The target is nitrogen regulatory protein P-II from Xanthomonadales: MKRITALLHAHRMSDIVHALEAAGERRLSVVQARGLLQAASAREQDYSVELGERVTQEIQLDVFCEDERVDTIIALIRQHGRTGQVNAGWIFTSSIDDVLLIDRADVPA

The starting design is an 86-residue minibinder: GREIEVFVDFEDGELKLLVHFYHPRRNEYYFIALQVEAESREEARRKVEEFIEKVEKFFEEEGLEDPEDREVLEEIIRRLRELASQ

Computed backbone of the complex, before any changes:
């Protein structure tokens, strides 16, 4: 199983979530994240920008899926998250080693 | 806290840098994602070292100064340098 993490600006999140749900992906979470989404030109002066001045509250979208679904889900996130600029967001993936149930007994719901 | 992702990718003159981690006591994700151009692997390595300095400043500015925070920072720096040497 894979975890797909997207670091995004909030205004694109609704469109992305709608597209994922329409494609049958329901194993997702949305949390706030704090940091820096930057793209720089070929010039070195972009490294002189103060990080504190550009730290923002952003959205972290996590999607959990089987390995064979990864490319499809990434394509949907890119399609619906695109802004025409390189600072639209970042996507990365990680592996999930184990999936365990919290409760192994029949718990009255 | 133990969830740390570090990426260094240099391809076609483009250097992509990502630091991402979870802070359990603050219940927050932190990240620094930067894309810059570099004309050579040597320039890219220099820019990774400059990025490390910015990550250190980020920890200071965000008040990430506990012993556990220092361990996370040391691990991030180690991974950035290891990845940059590949």
């Amino acid at each position: 199983m894979k975890r797909i993490t997207a670091l995004l600006h909030a205004h694109r999140m609704s469109d992305i979530v709608h597209a994922l749900e329409a494609a049958g992906e329901r194993r997702l979470s949305v949390v706030q994240a704090r940091g820096l989404l930057q793209a720089a030109s070929a010039r070195e002066q972009d490294y002189s920008v103060e990080l504190g001045e550009r730290v923002t509250q952003e959205i972290q979208l996590d999607v959990f899926c089987e390995d064979e679904r990864v490319d499809t889900i990434i394509a949907l996130i890119r399609q619906h998250g695109r802004t025409g600029q390189v600072n639209a967001g970042w996507i990365f993936t990680s592996s999930i080693d184990d999936v365990l149930l919290i409760d192994r007994a029949d718990v009255p719901a | 806290g133990r969830e740390i992702e570090v990426f260094v990718d240099f391809e076609d003159g483009e250097l992509k840098l990502l630091v991402h981690f979870y802070h359990p006591r603050r219940n927050e994700y932190y990240f620094i994602a930067l894309q810059v151009e570099a004309e050579s692997r040597e320039e890219a390595r220099r820019k990774v070292e400059e990025f490390i300095e910015k990550v250190e400043k980020f920890f200071e500015e965000e008040g990430l100064e506990d012993p556990e925070d220092r361990e996370v920072l040391e691990e991030i720096i180690r991974r950035l340098r290891e990845l940059a040497s590949q």

The binder's third strand pairs with the target backbone along R34, L36 and Q38. Its second strand covers target L7, W90 and F92, and its first helix lies against the target segment from Y47 to V55. All structures here are predicted, and every outcome is computed from their interfaces rather than measured.

The first mutant combines H20Y, Y29D and Q35W and is disfavored by the calculation. In the starting design, binder H20 on the second strand contacts target L7 and F92 and hydrogen-bonds to Q60. On the third strand, binder Y29 covers target V31, A33 and Q60, while binder Q35 pairs with target Q38. The mutant cannot be placed reliably, and no single replacement can be blamed.

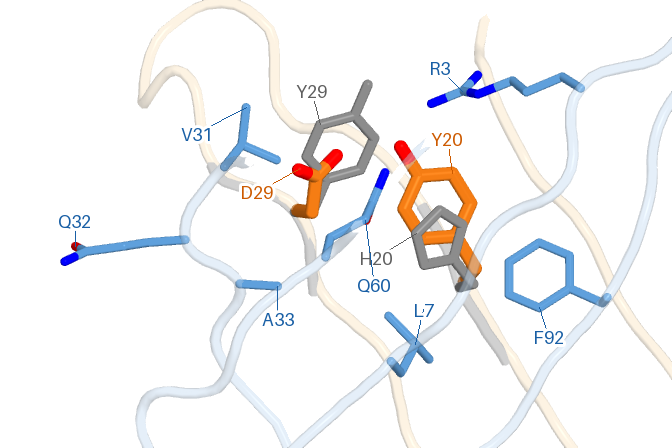
Y29D and H20Y are laid onto the starting pose near target R3, L7, Q60 and F92, with old side chains gray, new ones orange and target residues blue. Dashes in these pictures mark polar contacts in a single prediction; some don't hold up in repeat predictions, and the text doesn't count them.

E5H, L17V and I32A together are favored and become the baseline. On the first strand, binder H5 rests against target F92, which glutamate only grazed. The smaller V17 and A32, on the binder's second and third strands, make marginal contact with target W90 and L36, respectively. An imidazole may suit the phenyl ring better than a carboxylate does, but its contribution is not isolated.

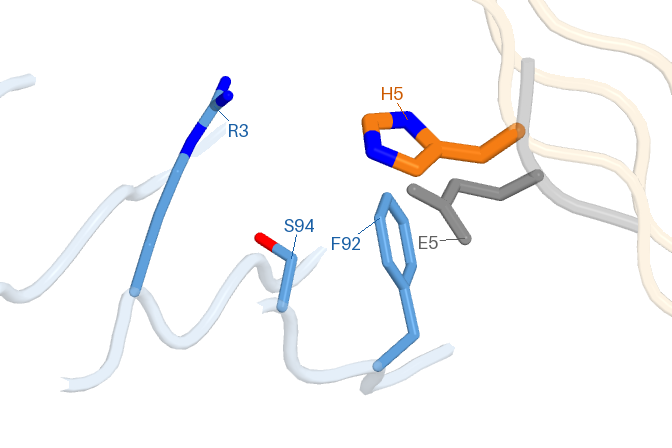
E5H is shown with target R3, F92 and S94.

Y29N leaves the result essentially unchanged. Asparagine gives up the hydrogen bond to target R3 and contact with V31, but still meets target A33 and Q60 and keeps the backbone pairing with R34. The tyrosine ring appears dispensable, although the baseline retains it.

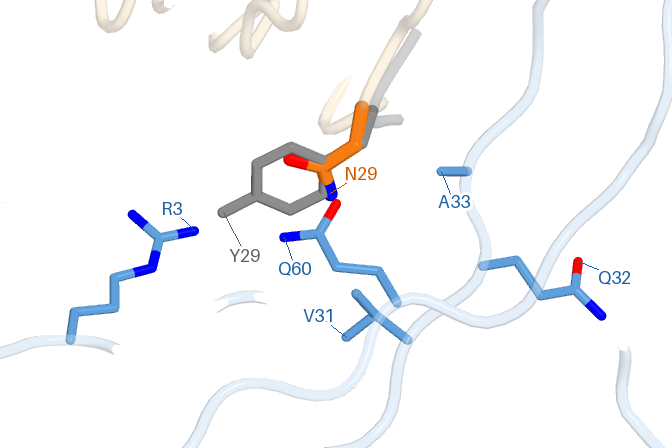
Y29N is shown with target R3, V31, A33 and Q60.

The calculation is indifferent to E37F, on the third strand. Glutamate only brushes target S41 and A42, whereas phenylalanine lies against S41. A small polar residue probably offers the ring little hydrophobic surface, and the replacement is not kept.

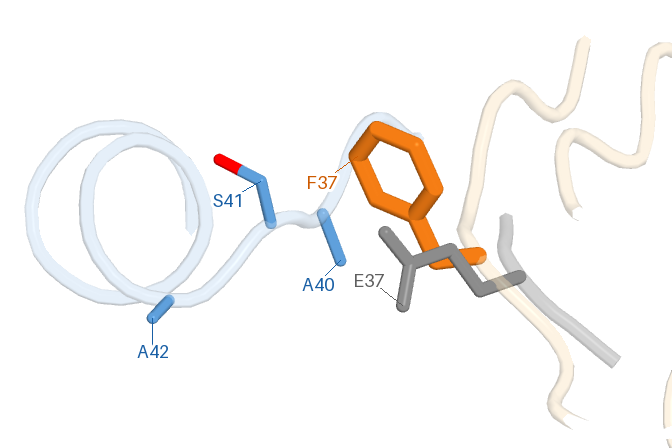
E37F is shown beside target A40, S41 and A42.

K54A, in the first helix, is also neutral and is set aside. Alanine loses the salt bridge to target E53 and contact with Q38, and scarcely reaches target L36. The ion pair seems to contribute little, as is common where water competes for charges.

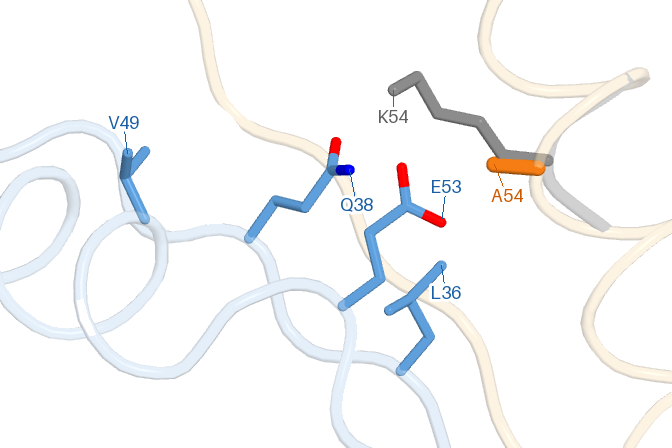
K54A is shown with target L36, Q38 and E53.

E3W is strongly disfavored. Binder E3 forms a salt bridge from a loop to target R3, and with tryptophan there the predicted complex becomes uncertain. Loss of the charge pair is a likely cause, although the added bulk may also matter.

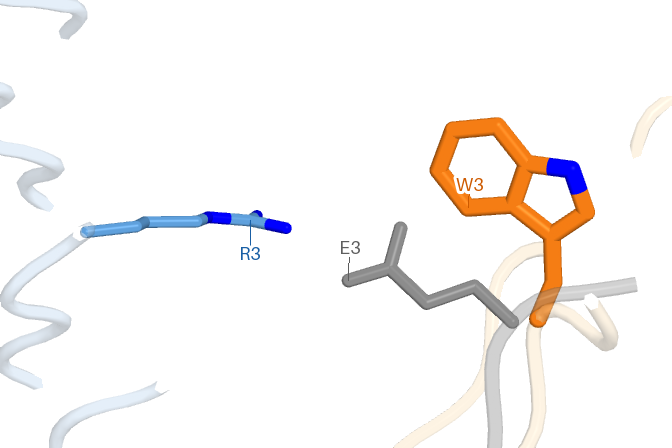
E3W is shown beside target R3.

The calculation disfavors Y29H. Histidine loses tyrosine's contacts with target R3 and V31, keeps the strand pairing and adds a hydrogen bond to target Q60. Elsewhere, the bridge from binder K54 to target E53 breaks. Y29N and K54A tolerate these losses separately, so the contacts offer no clear explanation.

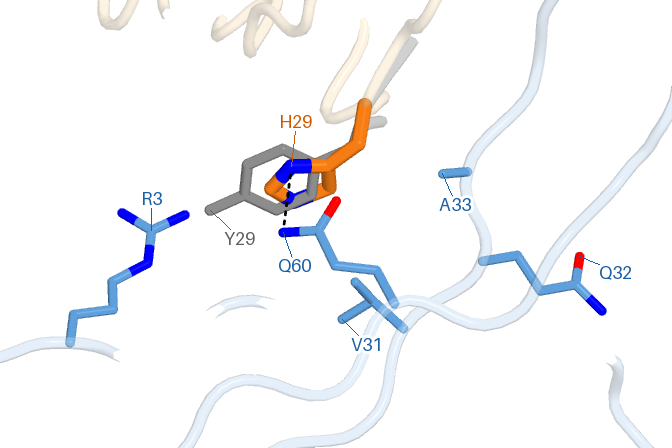
Y29H is shown with target R3, V31, A33 and Q60.

K57E makes no appreciable difference and is not retained. In the first helix, it turns a salt bridge with target E53 into a meeting of like charges. As with K54A, charge pairing to this glutamate appears unimportant.

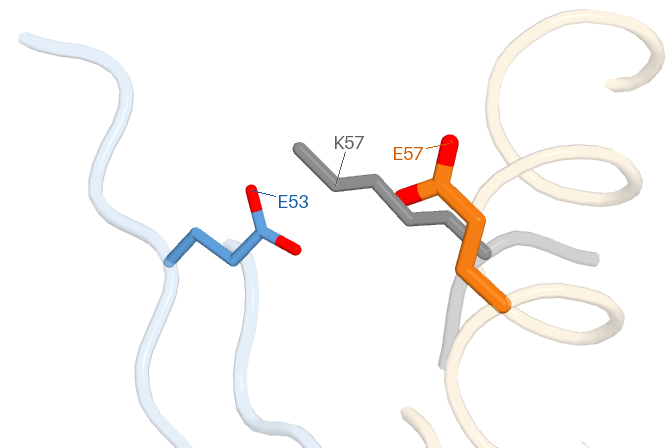
K57E is shown beside target E53.

L34E, on the third strand, is favored and joins the baseline. Glutamate contacts target Q38 just as leucine does, while binder Q35 loses its backbone pairing and contact with target A40. A long polar side chain may suit the edge of this target loop, but the contacts do not account for the gain.

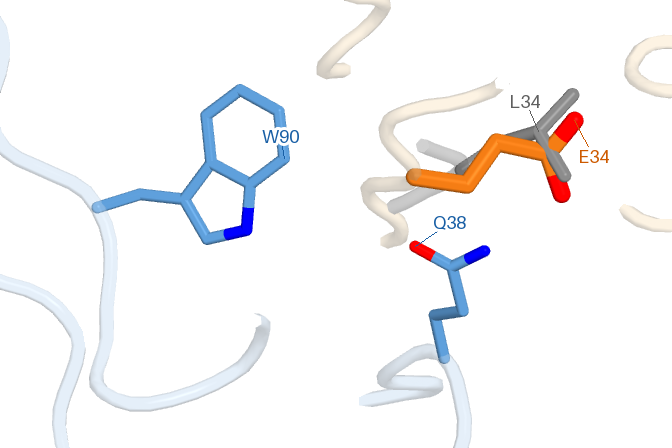
L34E is shown with target Q38 and W90.

On the first strand, F7L is disfavored. Binder F7 has no persistent target contact in this baseline, and leucine only skims target W90. The cost may be indirect, perhaps through poorer packing within the binder.

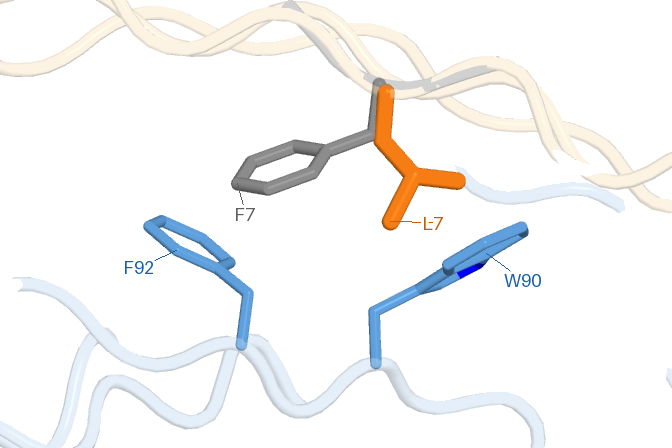
F7L is shown with target W90 and F92.

The calculation strongly favors E61V, which is carried forward. Glutamate at this first-helix position hardly reaches target V55, whereas valine sits against target G52. Glycine leaves its backbone exposed, and a compact nonpolar group can plausibly approach it without the cost of burying a charge. Elsewhere, binder E28 gains contact with target R34 and a hydrogen bond to Q57, binder F31 regains target L36, and binder Y29 loses its hydrogen bond to target R3.

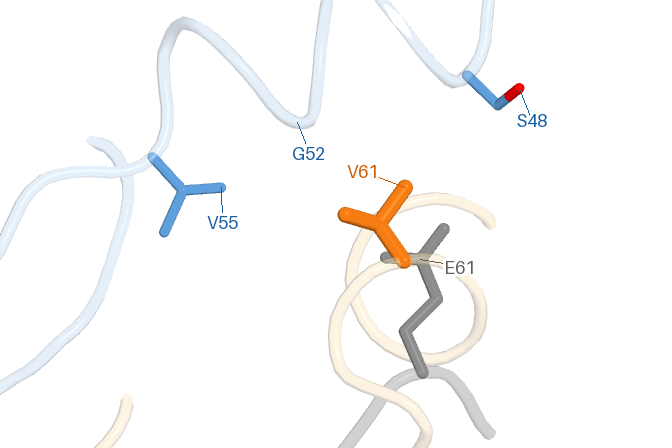
E61V is shown with target S48, G52 and V55.

The mutant carrying E3W, H5W and H20T is strongly disfavored and yields no dependable arrangement of the complex. In the baseline, these positions supply the salt bridge to target R3, contacts with target F92 and L7, and the hydrogen bond to target Q60. E3W alone is very costly in an earlier baseline, so the other replacements cannot be judged here.

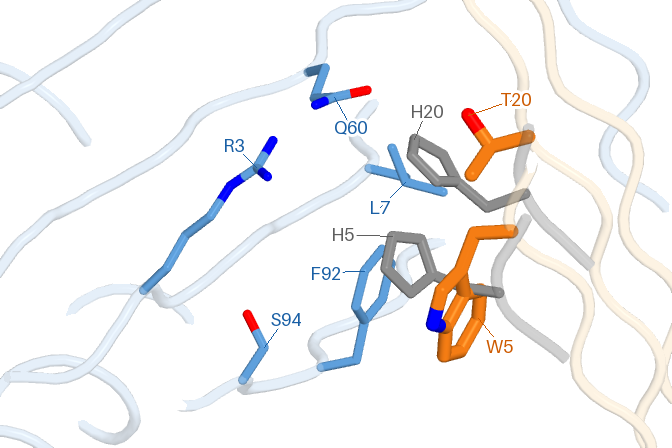
H20T and H5W are shown with target R3, L7, Q60 and F92.

Combining Q35N, F58A and V61H is disfavored. Binder N35 keeps contact with target W90 but loses the backbone hydrogen bond to Q38. In the helix, binder F58 spans target G35, L36 and V55, whereas alanine reaches only L36, and binder H61 loses target G52. The binder also shifts on the target. Reduced helix packing is a plausible cause, though the effects cannot be separated.

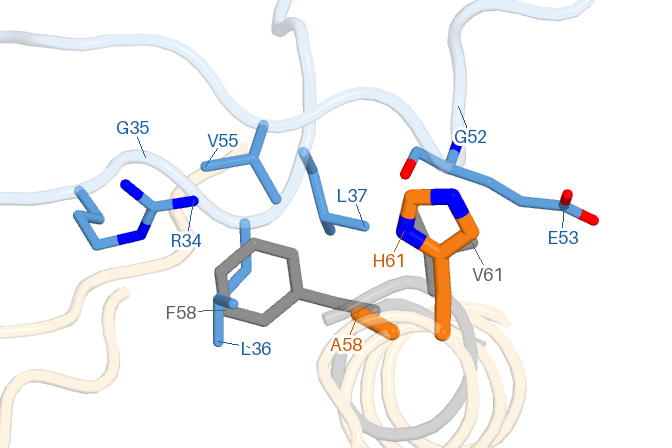
F58A and V61H are shown with target G35, L36, G52 and V55.

F7Y is strongly disfavored by the calculation. In the current baseline, binder F7 meets target F92, while tyrosine makes no lasting target contact. Together with F7L, this suggests a position that needs the shape of a phenyl ring and poorly accommodates an added hydroxyl.

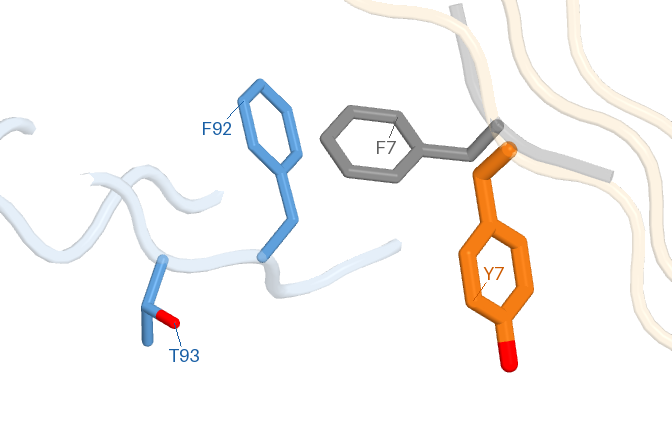
F7Y is shown beside target F92 and T93.

The calculation also strongly disfavors E34T. In this baseline, binder E34 lies along target A39 and A40 and hydrogen-bonds to the A40 backbone. Threonine makes only glancing contact with target Q38 and W90, and binder F51 and K54 lose target A39. Being shorter than either glutamate or leucine, it may lack the reach to support this loop.

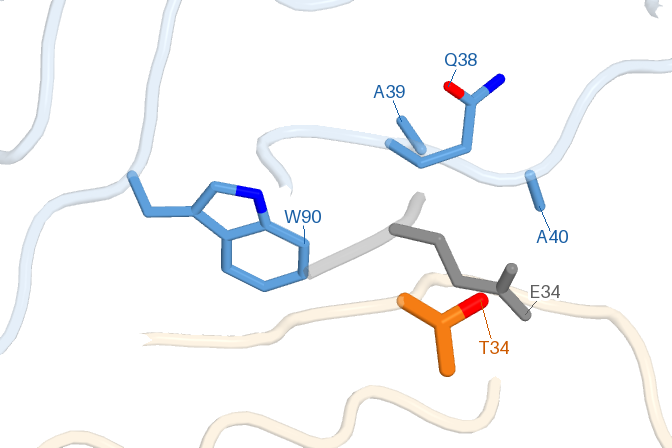
E34T is shown with target Q38, A39, A40 and W90.

H5M is strongly disfavored. Binder H5 lies against target F92, but the methionine mutant has no trustworthy placement from which to read contacts. Hydrophobic character alone seems insufficient, and histidine's flat shape or its polarity may be what suits the site.

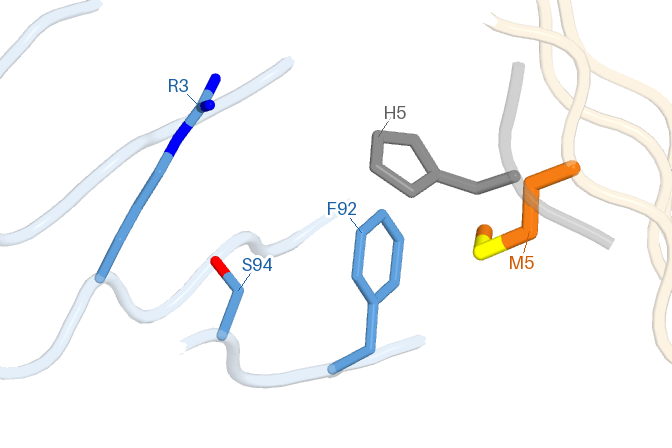
H5M is shown with target R3, F92 and S94.

The best design carries E5H, L17V, I32A, L34E and E61V, has a confidently predicted interface and is strongly favored over the start: GREIHVFVDFEDGELKVLVHFYHPRRNEYYFAAEQVEAESREEARRKVEEFIEKVEKFFEVEGLEDPEDREVLEEIIRRLRELASQ

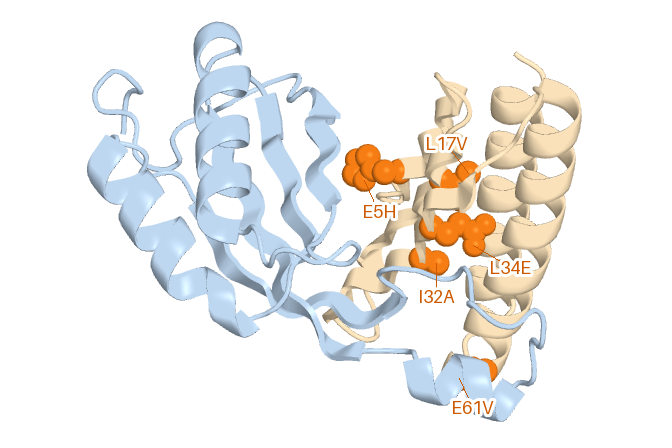
The final complex shows the target in pale blue and the binder in pale orange, with side chains that differ from the start as orange spheres.

For this target, the predictions favor a binder strand that pairs with the target backbone from R34 to A39. Binder F31 sits centrally against target L7, L36 and L37, while binder L18 and H20 help cover the patch around target F92. These roles rest on modelled contacts, since none of these residues is varied alone. Single replacements support glutamate at binder position 3 opposite target R3, histidine at 5 and phenylalanine at 7 beside target F92, glutamate at 34 along the target loop, and a compact nonpolar valine at 61 against target G52. The evidence for a large aromatic residue at binder position 58 comes only from a combined mutant.

The predictions disfavor tryptophan at binder position 3, methionine at 5, leucine or tyrosine at 7, histidine at 29 and threonine at 34. They show little preference for salt bridges to target E53 or for an aromatic ring at binder position 37.